User: The target is the Polymerase beta nucleotidyltransferase domain-containing protein from Candidatus Collierbacteria.
Target sequence: MDARLLSKIKRIIDPIRPRGFKIFMFGSRVRGDNRRYSDIDLGIEGKDRLPIKNHLDLVSAFEDSDLPFKVDIVDFTTVTDKFKLKAKENIIEI
Starting antibody Fv, heavy chain H: and light chain L:, each numbered sequentially: VH: EVQLVQSGAEVKKPGESLKISCKGSGYTSKRQVIGWVRQMPGKGLEWMGIIDVSDSDTRYSPSFQGQVTISADKSISTAYLQWSSLKASDTAMYYCARTRQSLGALDFWGQGTLVTVSS VL: DIVMTQSPDSLAVSLGERATINCKSSQSLYGEGRFGNYLAWYQQKPGQPPKLLIYWARYRQSGVPDRFSGSGSGTDFTLTISSLQAEDVAVYYCQQSFSVPATFGQGTKVEIK

The two are predicted to dock like this:
Amino acid sequence: MDARLLSKIKRIIDPIRPRGFKIFMFGSRVRGDNRRYSDIDLGIEGKDRLPIKNHLDLVSAFEDSDLPFKVDIVDFTTVTDKFKLKAKENIIEI
Amino acid sequence: EVQLVQSGAEVKKPGESLKISCKGSGYTSKRQVIGWVRQMPGKGLEWMGIIDVSDSDTRYSPSFQGQVTISADKSISTAYLQWSSLKASDTAMYYCARTRQSLGALDFWGQGTLVTVSS
Amino acid sequence: DIVMTQSPDSLAVSLGERATINCKSSQSLYGEGRFGNYLAWYQQKPGQPPKLLIYWARYRQSGVPDRFSGSGSGTDFTLTISSLQAEDVAVYYCQQSFSVPATFGQGTKVEIK
């Protein structure tokens, strides 16, 4: 994982990080089999569903940034157990 | 403030080429996804395709694949819609609009470019 | 392609009364783990470009009056104008953004009765 990319992601998230939620990277970027400029998948998980405002703020922050990747944000409280098990095989905490 | 300004109305004959433009301004970053929408006279809206202006990544509706070319010039924040050989059935209003990922929708629209193709 | 079907094709409603427009998709628009449903509503007044009213099926875009609301989930969605005003005379379109091509419904014309 590119340490500079991880640092950029943290700088975008930290000002708007929702309290009580764990944020992590999953998918192809974690496994090291991604193509350049492929999507970045971020998972977010708390006790309860992420409030819509926090979800919108996170997506908007990446959309308004100069980061040259499309960023997808997935609330893990609303996905299937099968999805969770597969996605969490390899994660990087943010 | 985001604005999309399209090129002016066009009157053309069948078989002629045409390239119309959609210039954006007021963006906070260069990653802008612009969609093209056709509206034939008296008809509804038809999604034609999208382009990410920053890297020219383009997706077409199957109905328009091979019928038009969508392109961009990121240095002037402009998307284009182009025909190599116009048909009378291409007569329509053409809108560009910004695709906003956080909204899953087209949040700003150009004023439209009327294209009339008649013999 | 996801087919979007609106009903009715046209609707005449008295000033101050409720207008209800339905939109049905040929497959579910629900996005697991995301904002919910990939459905937007647009208003197009004569001679003007469309204007975004509702995103993610139920959230109002900035500057849209409170009388506009969206509801529904999965394949069935509704736009409601709780008290129709003269300036609401327009054609209304639903659109899915779940998959490419991001298809529109055929439109519903709303008029004053």
Everything said here about structure or binding comes from computational prediction, not from measurement.
Round 1 puts glutamate in place of H:Arg100 and phenylalanine in place of H:Ser102, both in CDR-H3. What do the old residues do, and how does the pair fare?

Expert: H:Arg100 lies against the target's Glu63 and forms salt bridges with Glu63 and Asp64. H:Ser102 sits on the target's Val59 and Ser60, with hydrogen bonds to Ser60 and Glu63. With both replaced, predicted binding is far weaker, so the start remains the best design so far. The model no longer settles on a placement it trusts, so no new contacts can be read. A likely factor is charge: glutamate at 100 would face two acidic target residues where arginine had paired with them.

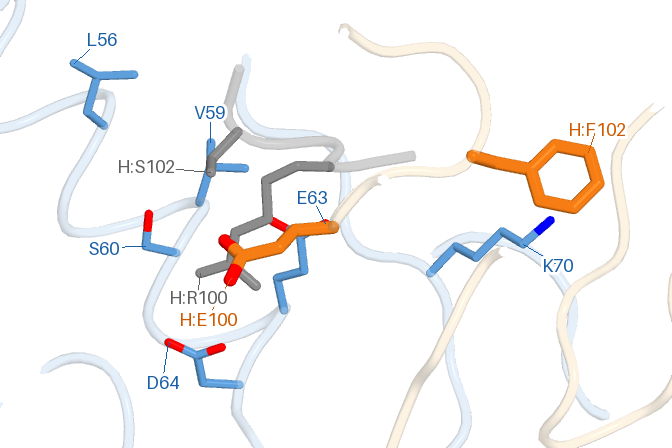
Glutamate in place of H:Arg100 and phenylalanine in place of H:Ser102, laid onto the earlier pose, with the old side chains gray, the new ones orange and target residues including Val59, Ser60, Glu63 and Asp64 blue. Throughout, dashed lines are the polar contacts of just the one model drawn; the text goes by what most predictions agree on, which may be fewer bonds.

User: Round 2 moves to the light chain: tyrosine in place of L:Gly33 in CDR-L1, and phenylalanine in place of L:Tyr59 in CDR-L2. The glycine's backbone hydrogen-bonds to the target's Asp75 and Thr78, and L:Tyr59 rests on Ile52. What happens?

Expert: This version is predicted to diminish binding, and it is not carried forward. L:Tyr33 now leans on the target's Thr78, but the glycine's backbone bonds are gone. L:Phe59 keeps Ile52 and adds Leu56. Bulk at position 33 may be what costs the backbone pairing, though the two edits can't be separated.

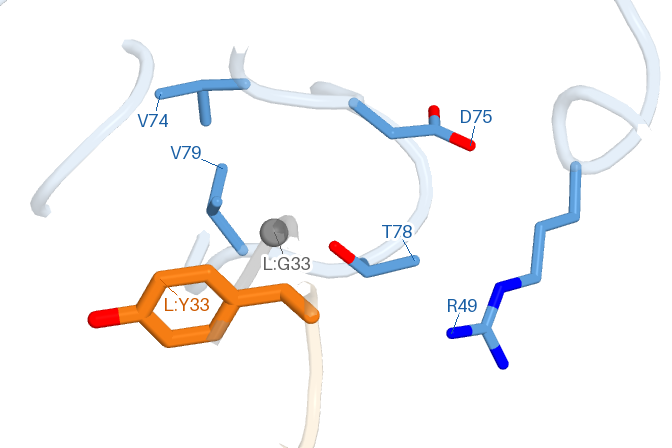
Tyrosine in place of L:Gly33, near the target's Arg49, Val74, Asp75, Thr78 and Val79.

User: In round 3, alanine takes the place of L:Gly33 and tyrosine the place of L:Arg34, its neighbor in CDR-L1. That arginine has a salt bridge with the target's Asp72. Does a smaller change at 33 matter less?

Expert: The pair comes out level with the best design so far, which stays as it was. L:Ala33 makes only light contact with the target's His55 and Thr78, without the backbone bonds. L:Tyr34 gives up the salt bridge but lies across Ile52, His55, Leu56 and Val59. The whole binder also sits differently, so a one-to-one comparison is risky; perhaps the tyrosine's broad contact offsets what is lost.

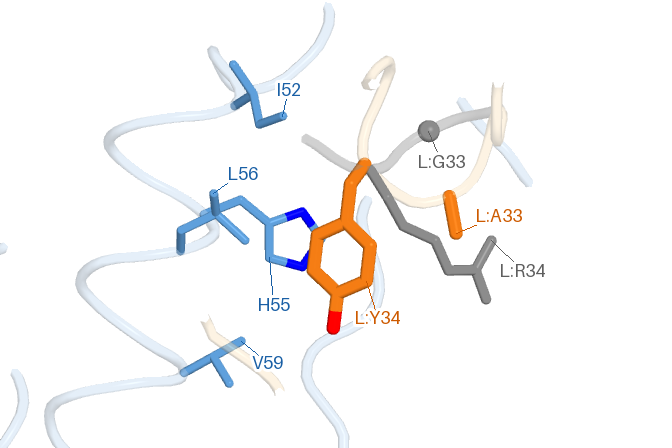
Tyrosine in place of L:Arg34 and alanine in place of L:Gly33, with the old binder laid onto the new pose, near the target's Ile52, His55, Leu56 and Val59.

User: Round 4 has threonine in place of L:Tyr30 and serine in place of L:Phe35, again in CDR-L1. L:Tyr30 only grazes the target's Arg49 and Thr78, while L:Phe35 sits on Ile52, His55, Leu56 and Val59. What is the result?

Expert: Predicted binding is weaker, and the edits are dropped. L:Thr30 has no lasting contact with the target. L:Ser35 still meets Ile52 and His55, and gains a hydrogen bond to His55, but no longer reaches Leu56 or Val59. The probable reason is that a small polar side chain fills less of this largely nonpolar patch.

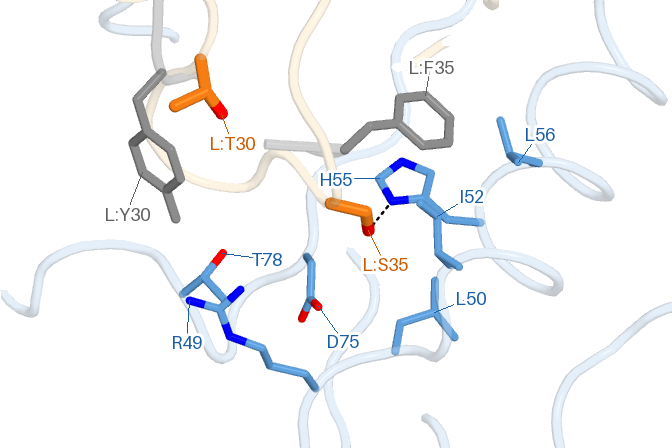
Serine in place of L:Phe35 and threonine in place of L:Tyr30, near the target's Arg49, Ile52, His55, Leu56 and Thr78.

User: Round 5 returns to 33 and 34, with lysine in place of L:Gly33 and valine in place of L:Arg34. The backbone bonds to the target's Asp75 and Thr78 and the salt bridge to Asp72 are at stake. How does it compare?

Expert: It is expected to be a weaker binder than the best design so far, which is kept. L:Lys33 brushes the target's His55 and Thr78, L:Val34 brushes Ile52 and His55, and the binder's placement shifts. Neither new side chain appears to make up for the polar contacts lost.

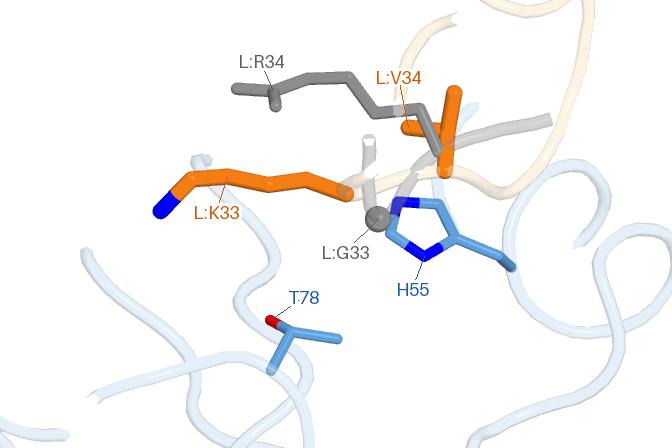
Lysine in place of L:Gly33 and valine in place of L:Arg34, with the old binder laid onto the new pose, near the target's His55 and Thr78.

User: In round 6, glycine replaces both H:Ser29 in CDR-H1 and H:Thr99 in CDR-H3. The serine rests on the target's Asp64; the threonine barely meets Glu63. Does removing side chains cost anything?

Expert: The double glycine comes out ahead in the prediction and becomes the best design so far. H:Gly29 has light contact with the target's Glu63, Asp64 and Ser65, and H:Gly99 still grazes Glu63. Around them, H:Thr28 gains a hydrogen bond to Asp64, while H:Lys30 pairs backbone to backbone with Ser65 and lies on Asp66. The salt bridge from H:Asp57 to the target's Lys70 disappears. Less bulk at 29 may let the loop sit closer, but the model doesn't show which glycine matters.

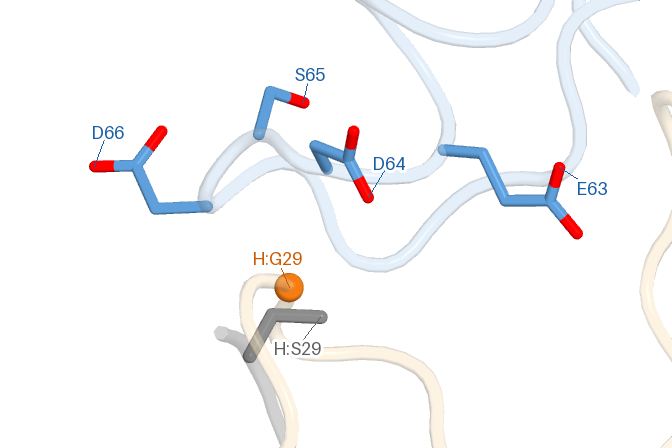
Glycine in place of H:Ser29, near the target's Glu63, Asp64, Ser65 and Asp66.

User: Round 7, built on that design, puts lysine in place of both L:Gly33 and L:Arg34. The glycine still has its backbone bonds to the target's Asp75 and Thr78, but the arginine now only skims Arg49, His55, Asp72, Ile73 and Val74. What do two lysines do?

Expert: They come out far behind in the prediction, and the best design so far is unchanged. L:Lys33 lies on the target's Val79 without the glycine's backbone bonds, and L:Lys34 has only light contact with Arg49, His55 and Asp72. Losing the backbone pairing is a plausible part of the cost.

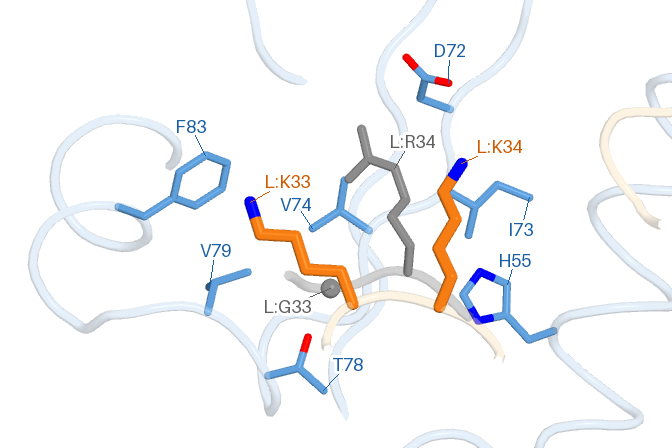
Lysine in place of L:Gly33 and of L:Arg34, near the target's His55, Asp72, Thr78, Val79 and Phe83.

User: Round 8 has threonine in place of H:Gly29 and glutamate in place of L:Gly33. The first glycine lightly touches the target's Glu63, Asp64 and Ser65; the second makes the backbone bonds to Asp75 and Thr78. And the outcome?

Expert: Predicted binding is far weaker, so neither edit is kept. H:Thr29 does press on Asp64 and Ser65, but H:Thr28 loses its hydrogen bond to Asp64 and H:Lys30 its backbone pairing with Ser65. L:Glu33 finds no steady partner on the target. Added bulk at both glycines may disturb the neighboring contacts; the shares of blame are unknown.

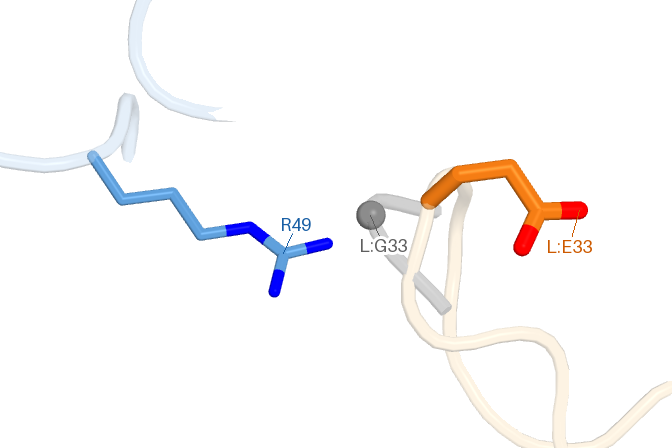
Glutamate in place of L:Gly33, with the old binder laid onto the new pose, near the target's Arg49.

User: Round 9 puts methionine in place of H:Arg31 in CDR-H1 and lysine in place of H:Arg100. H:Arg31 lies along the target's Pro68, Phe69 and Lys70, and H:Arg100 has its salt bridges with Glu63 and Asp64. Lysine keeps the positive charge; is that enough?

Expert: Not in this pairing: it is expected to be a far weaker binder, and the best design so far stands. The model gives no placement reliable enough to show new contacts. Lysine's single charged group may not replace arginine's broader one between two acids, but the methionine could equally be responsible.

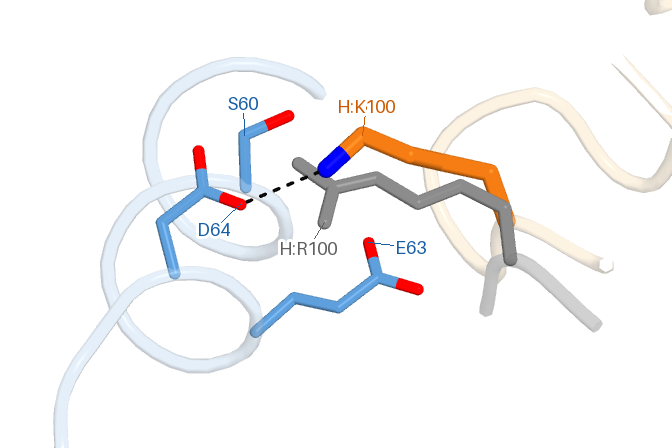
Lysine in place of H:Arg100, near the target's Ser60, Glu63 and Asp64.

User: Round 10 has glutamine in place of L:Arg34 and leucine in place of L:Phe35. The arginine still only skims its neighbors, and the phenylalanine covers the target's Ile52, His55, Leu56 and Val59. What follows?

Expert: This pair is predicted to boost binding, and both edits are carried forward. L:Gln34 makes similarly light contact with Arg49, His55, Ile73 and Val74. L:Leu35 stays on Ile52, His55 and Leu56, though not Val59, and L:Glu32 gains a hydrogen bond to the target's Thr80. Leucine keeps the patch covered by a nonpolar side chain, but the contacts alone don't explain the gain.

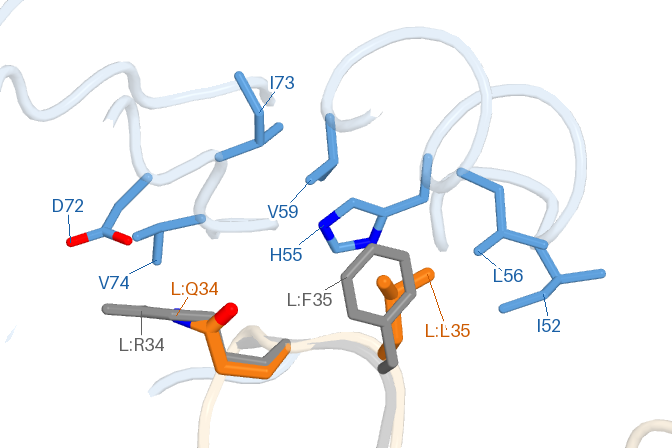
Leucine in place of L:Phe35 and glutamine in place of L:Arg34, near the target's Ile52, His55, Leu56, Val59 and Asp72.

User: Round 11 goes back to CDR-H3, with serine in place of H:Arg100 and aspartate in place of H:Ser102. The old residues are still bound to the target's Glu63, Asp64 and Ser60 as at the start. How does this rank?

Expert: It comes out far behind in the prediction and is set aside. Again no trustworthy placement emerges. Serine can't supply arginine's positive charge, and aspartate would bring a negative one near Glu63, so unfavorable charge is the likely theme.

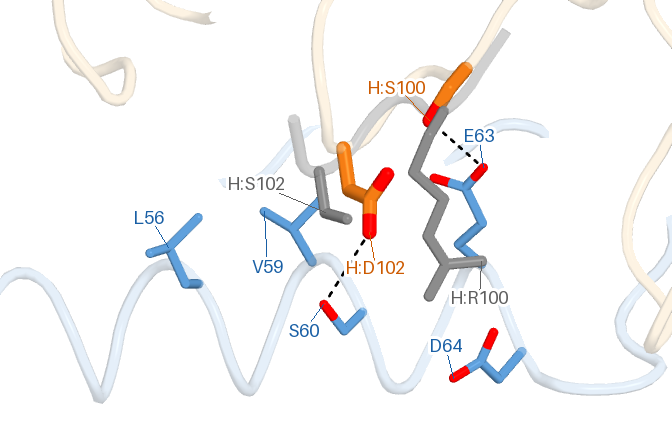
Aspartate in place of H:Ser102 and serine in place of H:Arg100, near the target's Val59, Ser60, Glu63 and Asp64.

User: Round 12 puts glutamate in place of H:Gln101 in CDR-H3 and threonine in place of L:Leu35. The glutamine touches the target's Val59 and Lys70, its side chain bonds to the backbone of Val71, and its own backbone bonds to Glu63. L:Leu35 covers Ile52, His55 and Leu56. What changes?

Expert: Predicted binding is far weaker, and the best design so far is retained. H:Glu101 keeps the backbone bond to Glu63 but loses the one to Val71, and its negative charge now sits close to that same Glu63. L:Thr35 holds only His55, by contact and a hydrogen bond. Like charge on one side and lost nonpolar cover on the other could both contribute.

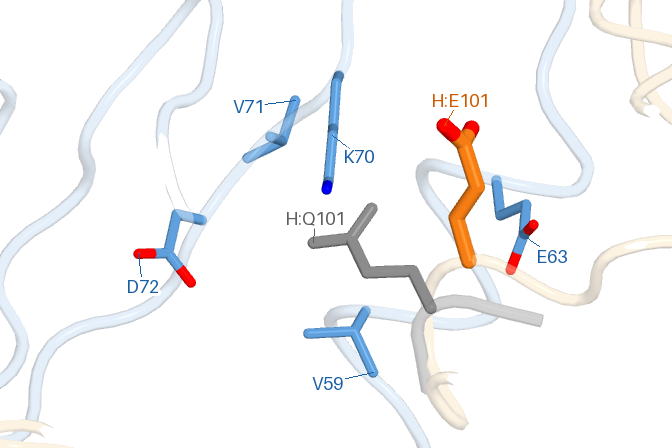
Glutamate in place of H:Gln101, near the target's Val59, Glu63, Lys70, Val71 and Asp72.

User: In round 13, lysine replaces H:Thr28 in CDR-H1 and threonine replaces H:Ser102. H:Thr28 touches and hydrogen-bonds the target's Asp64; the serine has its contacts with Val59, Ser60 and Glu63. Where does this land?

Expert: Predicted binding is stronger, making this the best design so far. H:Lys28 lies on Asp64. H:Thr102 rests on Ser60, its side chain bonds to the Ser60 backbone and to Glu63, and its own backbone still bonds to Glu63. A positive charge beside Asp64 is a reasonable explanation, and threonine retains the serine's polar character; their separate effects are not known.

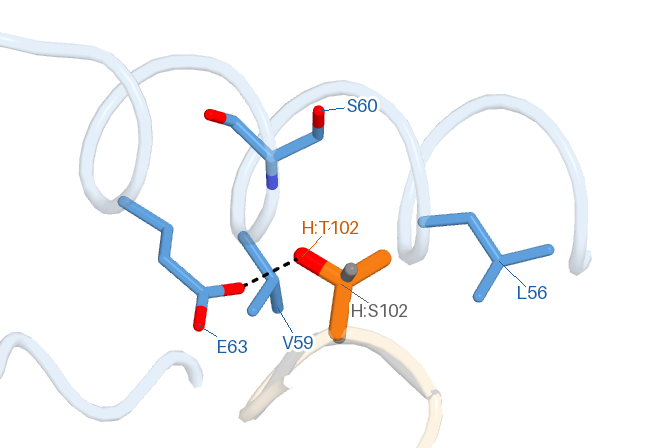
Threonine in place of H:Ser102, near the target's Leu56, Val59, Ser60 and Glu63.

User: Round 14 puts tyrosine in place of that H:Thr102 and asparagine in place of L:Gly33, which now pairs backbone to backbone with the target's Asp75 alone. Is there room for them?

Expert: The prediction suggests not: this is expected to be a far weaker binder, and the threonine and glycine stay. H:Tyr102 merely skims Leu56, Val59 and Glu63, with every hydrogen bond of the threonine lost. L:Asn33 grazes Asp75, Thr78 and Val79 without the backbone pairing. The salt bridge from H:Asp57 to the target's Lys70 returns, yet does not rescue the design. Tyrosine's size is a likely problem at 102.

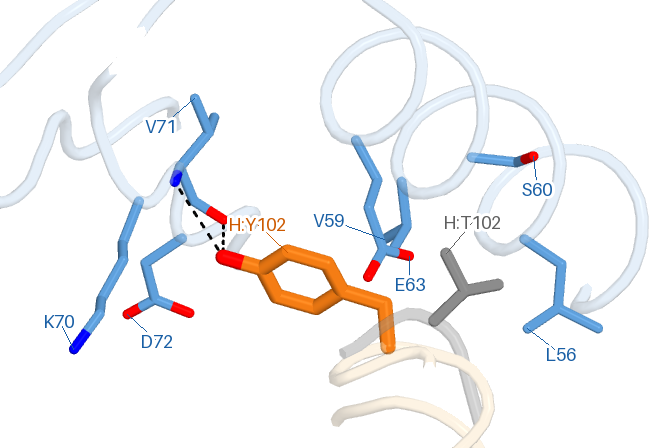
Tyrosine in place of H:Thr102, near the target's Leu56, Val59, Ser60, Glu63 and Lys70.

User: Round 15 has leucine in place of H:Arg31 and tryptophan in place of L:Leu35. The arginine lies along the target's Pro68, Phe69 and Lys70; the light-chain leucine covers Ile52, His55 and Leu56. Does a larger side chain at 35 help?

Expert: The pair comes out far behind in the prediction and is not adopted. L:Trp35 spreads over Arg49, Leu50, Ile52 and His55 and bonds to the backbone of Leu50, but gives up Leu56. H:Leu31 keeps only Lys70. Tryptophan may simply be too large for this spot, although the loss at H:31 clouds the reading.

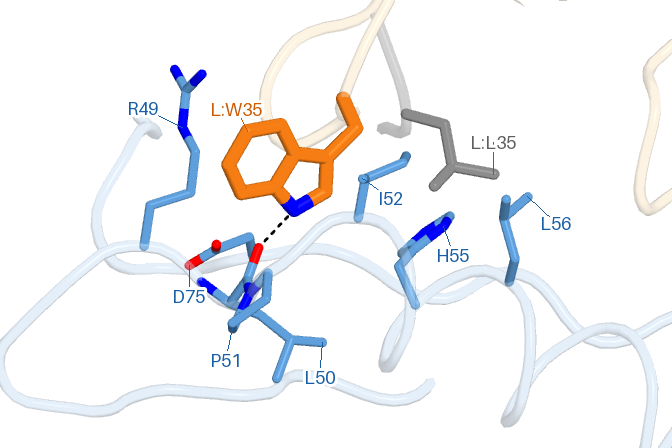
Tryptophan in place of L:Leu35, near the target's Arg49, Leu50, Ile52, His55 and Leu56.

User: Round 16 puts arginine in place of H:Lys30 and methionine in place of L:Glu32. H:Lys30 pairs by backbone with the target's Ser65 and lies on Asp66 and Pro68. L:Glu32 touches Val79 and Thr80, with hydrogen bonds to Thr80. What does swapping them do?

Expert: Predicted binding is about the same, so the best design so far is left alone. H:Arg30 reproduces the lysine's contacts, as its matching charge would suggest. L:Met32 loses the hydrogen bonds but touches Val79, Thr80 and Phe83, a nonpolar gain that may balance the polar loss.

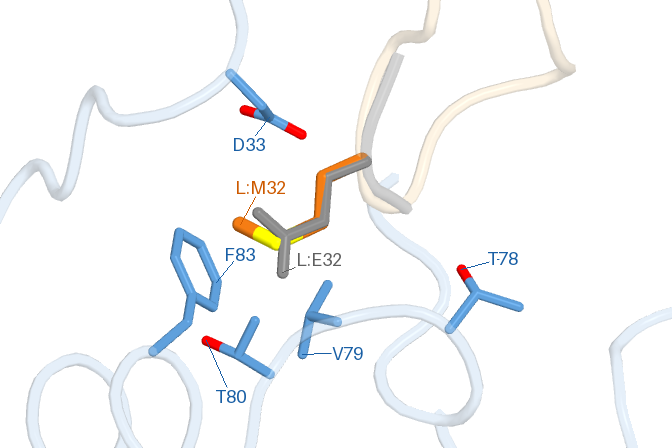
Methionine in place of L:Glu32, near the target's Thr78, Val79, Thr80 and Phe83.

User: Round 17 has isoleucine in place of H:Gln101 and tyrosine in place of L:Gln34. H:Gln101 touches the target's Val59, Glu63 and Lys70 and bonds to Glu63 and the Val71 backbone, while L:Gln34 has only light contacts. What is the verdict?

Expert: The edits are predicted to diminish binding, and they go no further. H:Ile101 keeps its backbone bond and contact with Glu63 but nothing else. L:Tyr34 gains contacts with the target's Arg31, Asp72 and Val74, including hydrogen bonds to Arg31 and Asp72. Isoleucine's side chain can't hydrogen-bond, which probably accounts for the lost link to Val71.

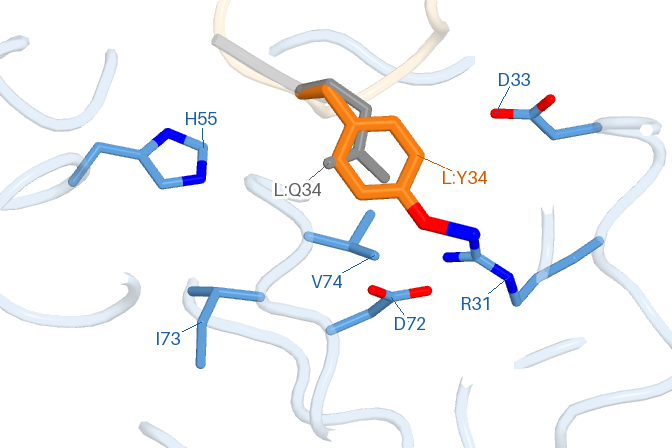
Tyrosine in place of L:Gln34, near the target's Arg31, His55, Asp72, Ile73 and Val74.

User: Round 18 puts tyrosine in place of H:Thr102 once more, now with valine in place of L:Leu35. The threonine has its bonds to the target's Ser60 and Glu63, and the leucine its cover over Ile52, His55 and Leu56. Does the different partner change the picture?

Expert: No, predicted binding is far weaker, and the best design so far holds. H:Tyr102 makes fuller contact this time, with Leu56, Val59, Ser60 and Glu63, and keeps the backbone bond to Glu63, but loses the side-chain bonds. L:Val35 meets Ile52 and His55, not Leu56. Tyrosine's bulk and valine's shorter reach are both plausible causes.

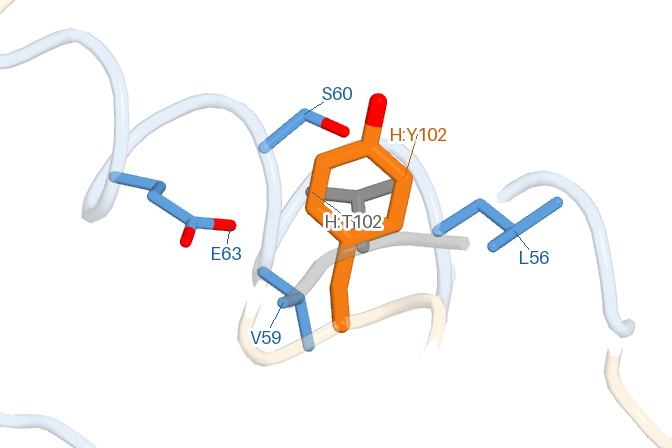
Tyrosine in place of H:Thr102, near the target's Leu56, Val59, Ser60 and Glu63.

User: Which design is the overall best, then?

Expert: It is the one from round 13, and it is predicted to bind far more strongly than the start. It carries H:Lys28, H:Gly29, H:Gly99, H:Thr102, L:Gln34 and L:Leu35.
Final sequence: VH: EVQLVQSGAEVKKPGESLKISCKGSGYKGKRQVIGWVRQMPGKGLEWMGIIDVSDSDTRYSPSFQGQVTISADKSISTAYLQWSSLKASDTAMYYCARGRQTLGALDFWGQGTLVTVSS VL: DIVMTQSPDSLAVSLGERATINCKSSQSLYGEGQLGNYLAWYQQKPGQPPKLLIYWARYRQSGVPDRFSGSGSGTDFTLTISSLQAEDVAVYYCQQSFSVPATFGQGTKVEIK

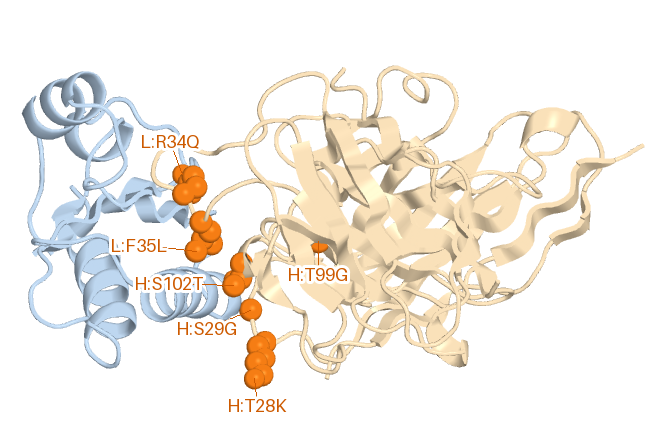
The whole final complex, with the target pale blue, the binder pale orange and the side chains that differ from the start shown as orange spheres.

User: What does this target seem to want from a binder?

Expert: Every round pairs two edits, so these are leanings in the predictions, not isolated effects. They favor positive charge facing the acidic stretch at the target's Glu63 and Asp64. H:Arg100 is the clearest case, since glutamate, lysine and serine there all belong to far weaker designs. Lysine at H:28 fits the same idea.

At H:102 they favor a small polar residue, serine or threonine; phenylalanine, tyrosine and aspartate all appear in far weaker designs. At H:101, glutamine is favored for its reach to the Val71 backbone, over glutamate or isoleucine. H:Arg31 is best kept, as both nonpolar replacements come with large losses, and glycine looks preferable at H:29.

On the light chain, L:35 calls for a midsized nonpolar side chain over Ile52, His55 and Leu56. Leucine is favored, while serine, threonine, valine and tryptophan all sit in weaker designs. L:33 is best left as glycine, whose backbone pairs with Asp75: only alanine, alongside a new tyrosine at 34, holds level. L:34 is less clear, with glutamine in the best design and tyrosine level once and weaker once. H:30 and L:32 look tolerant, at least to arginine and methionine together.

The things to avoid are negative charge near Glu63, bulk at H:102 or L:33, and polar or oversized residues at L:35. A single extra contact is also a poor guide: the salt bridge from H:Asp57 to Lys70 is absent from the best design and present in two weaker ones.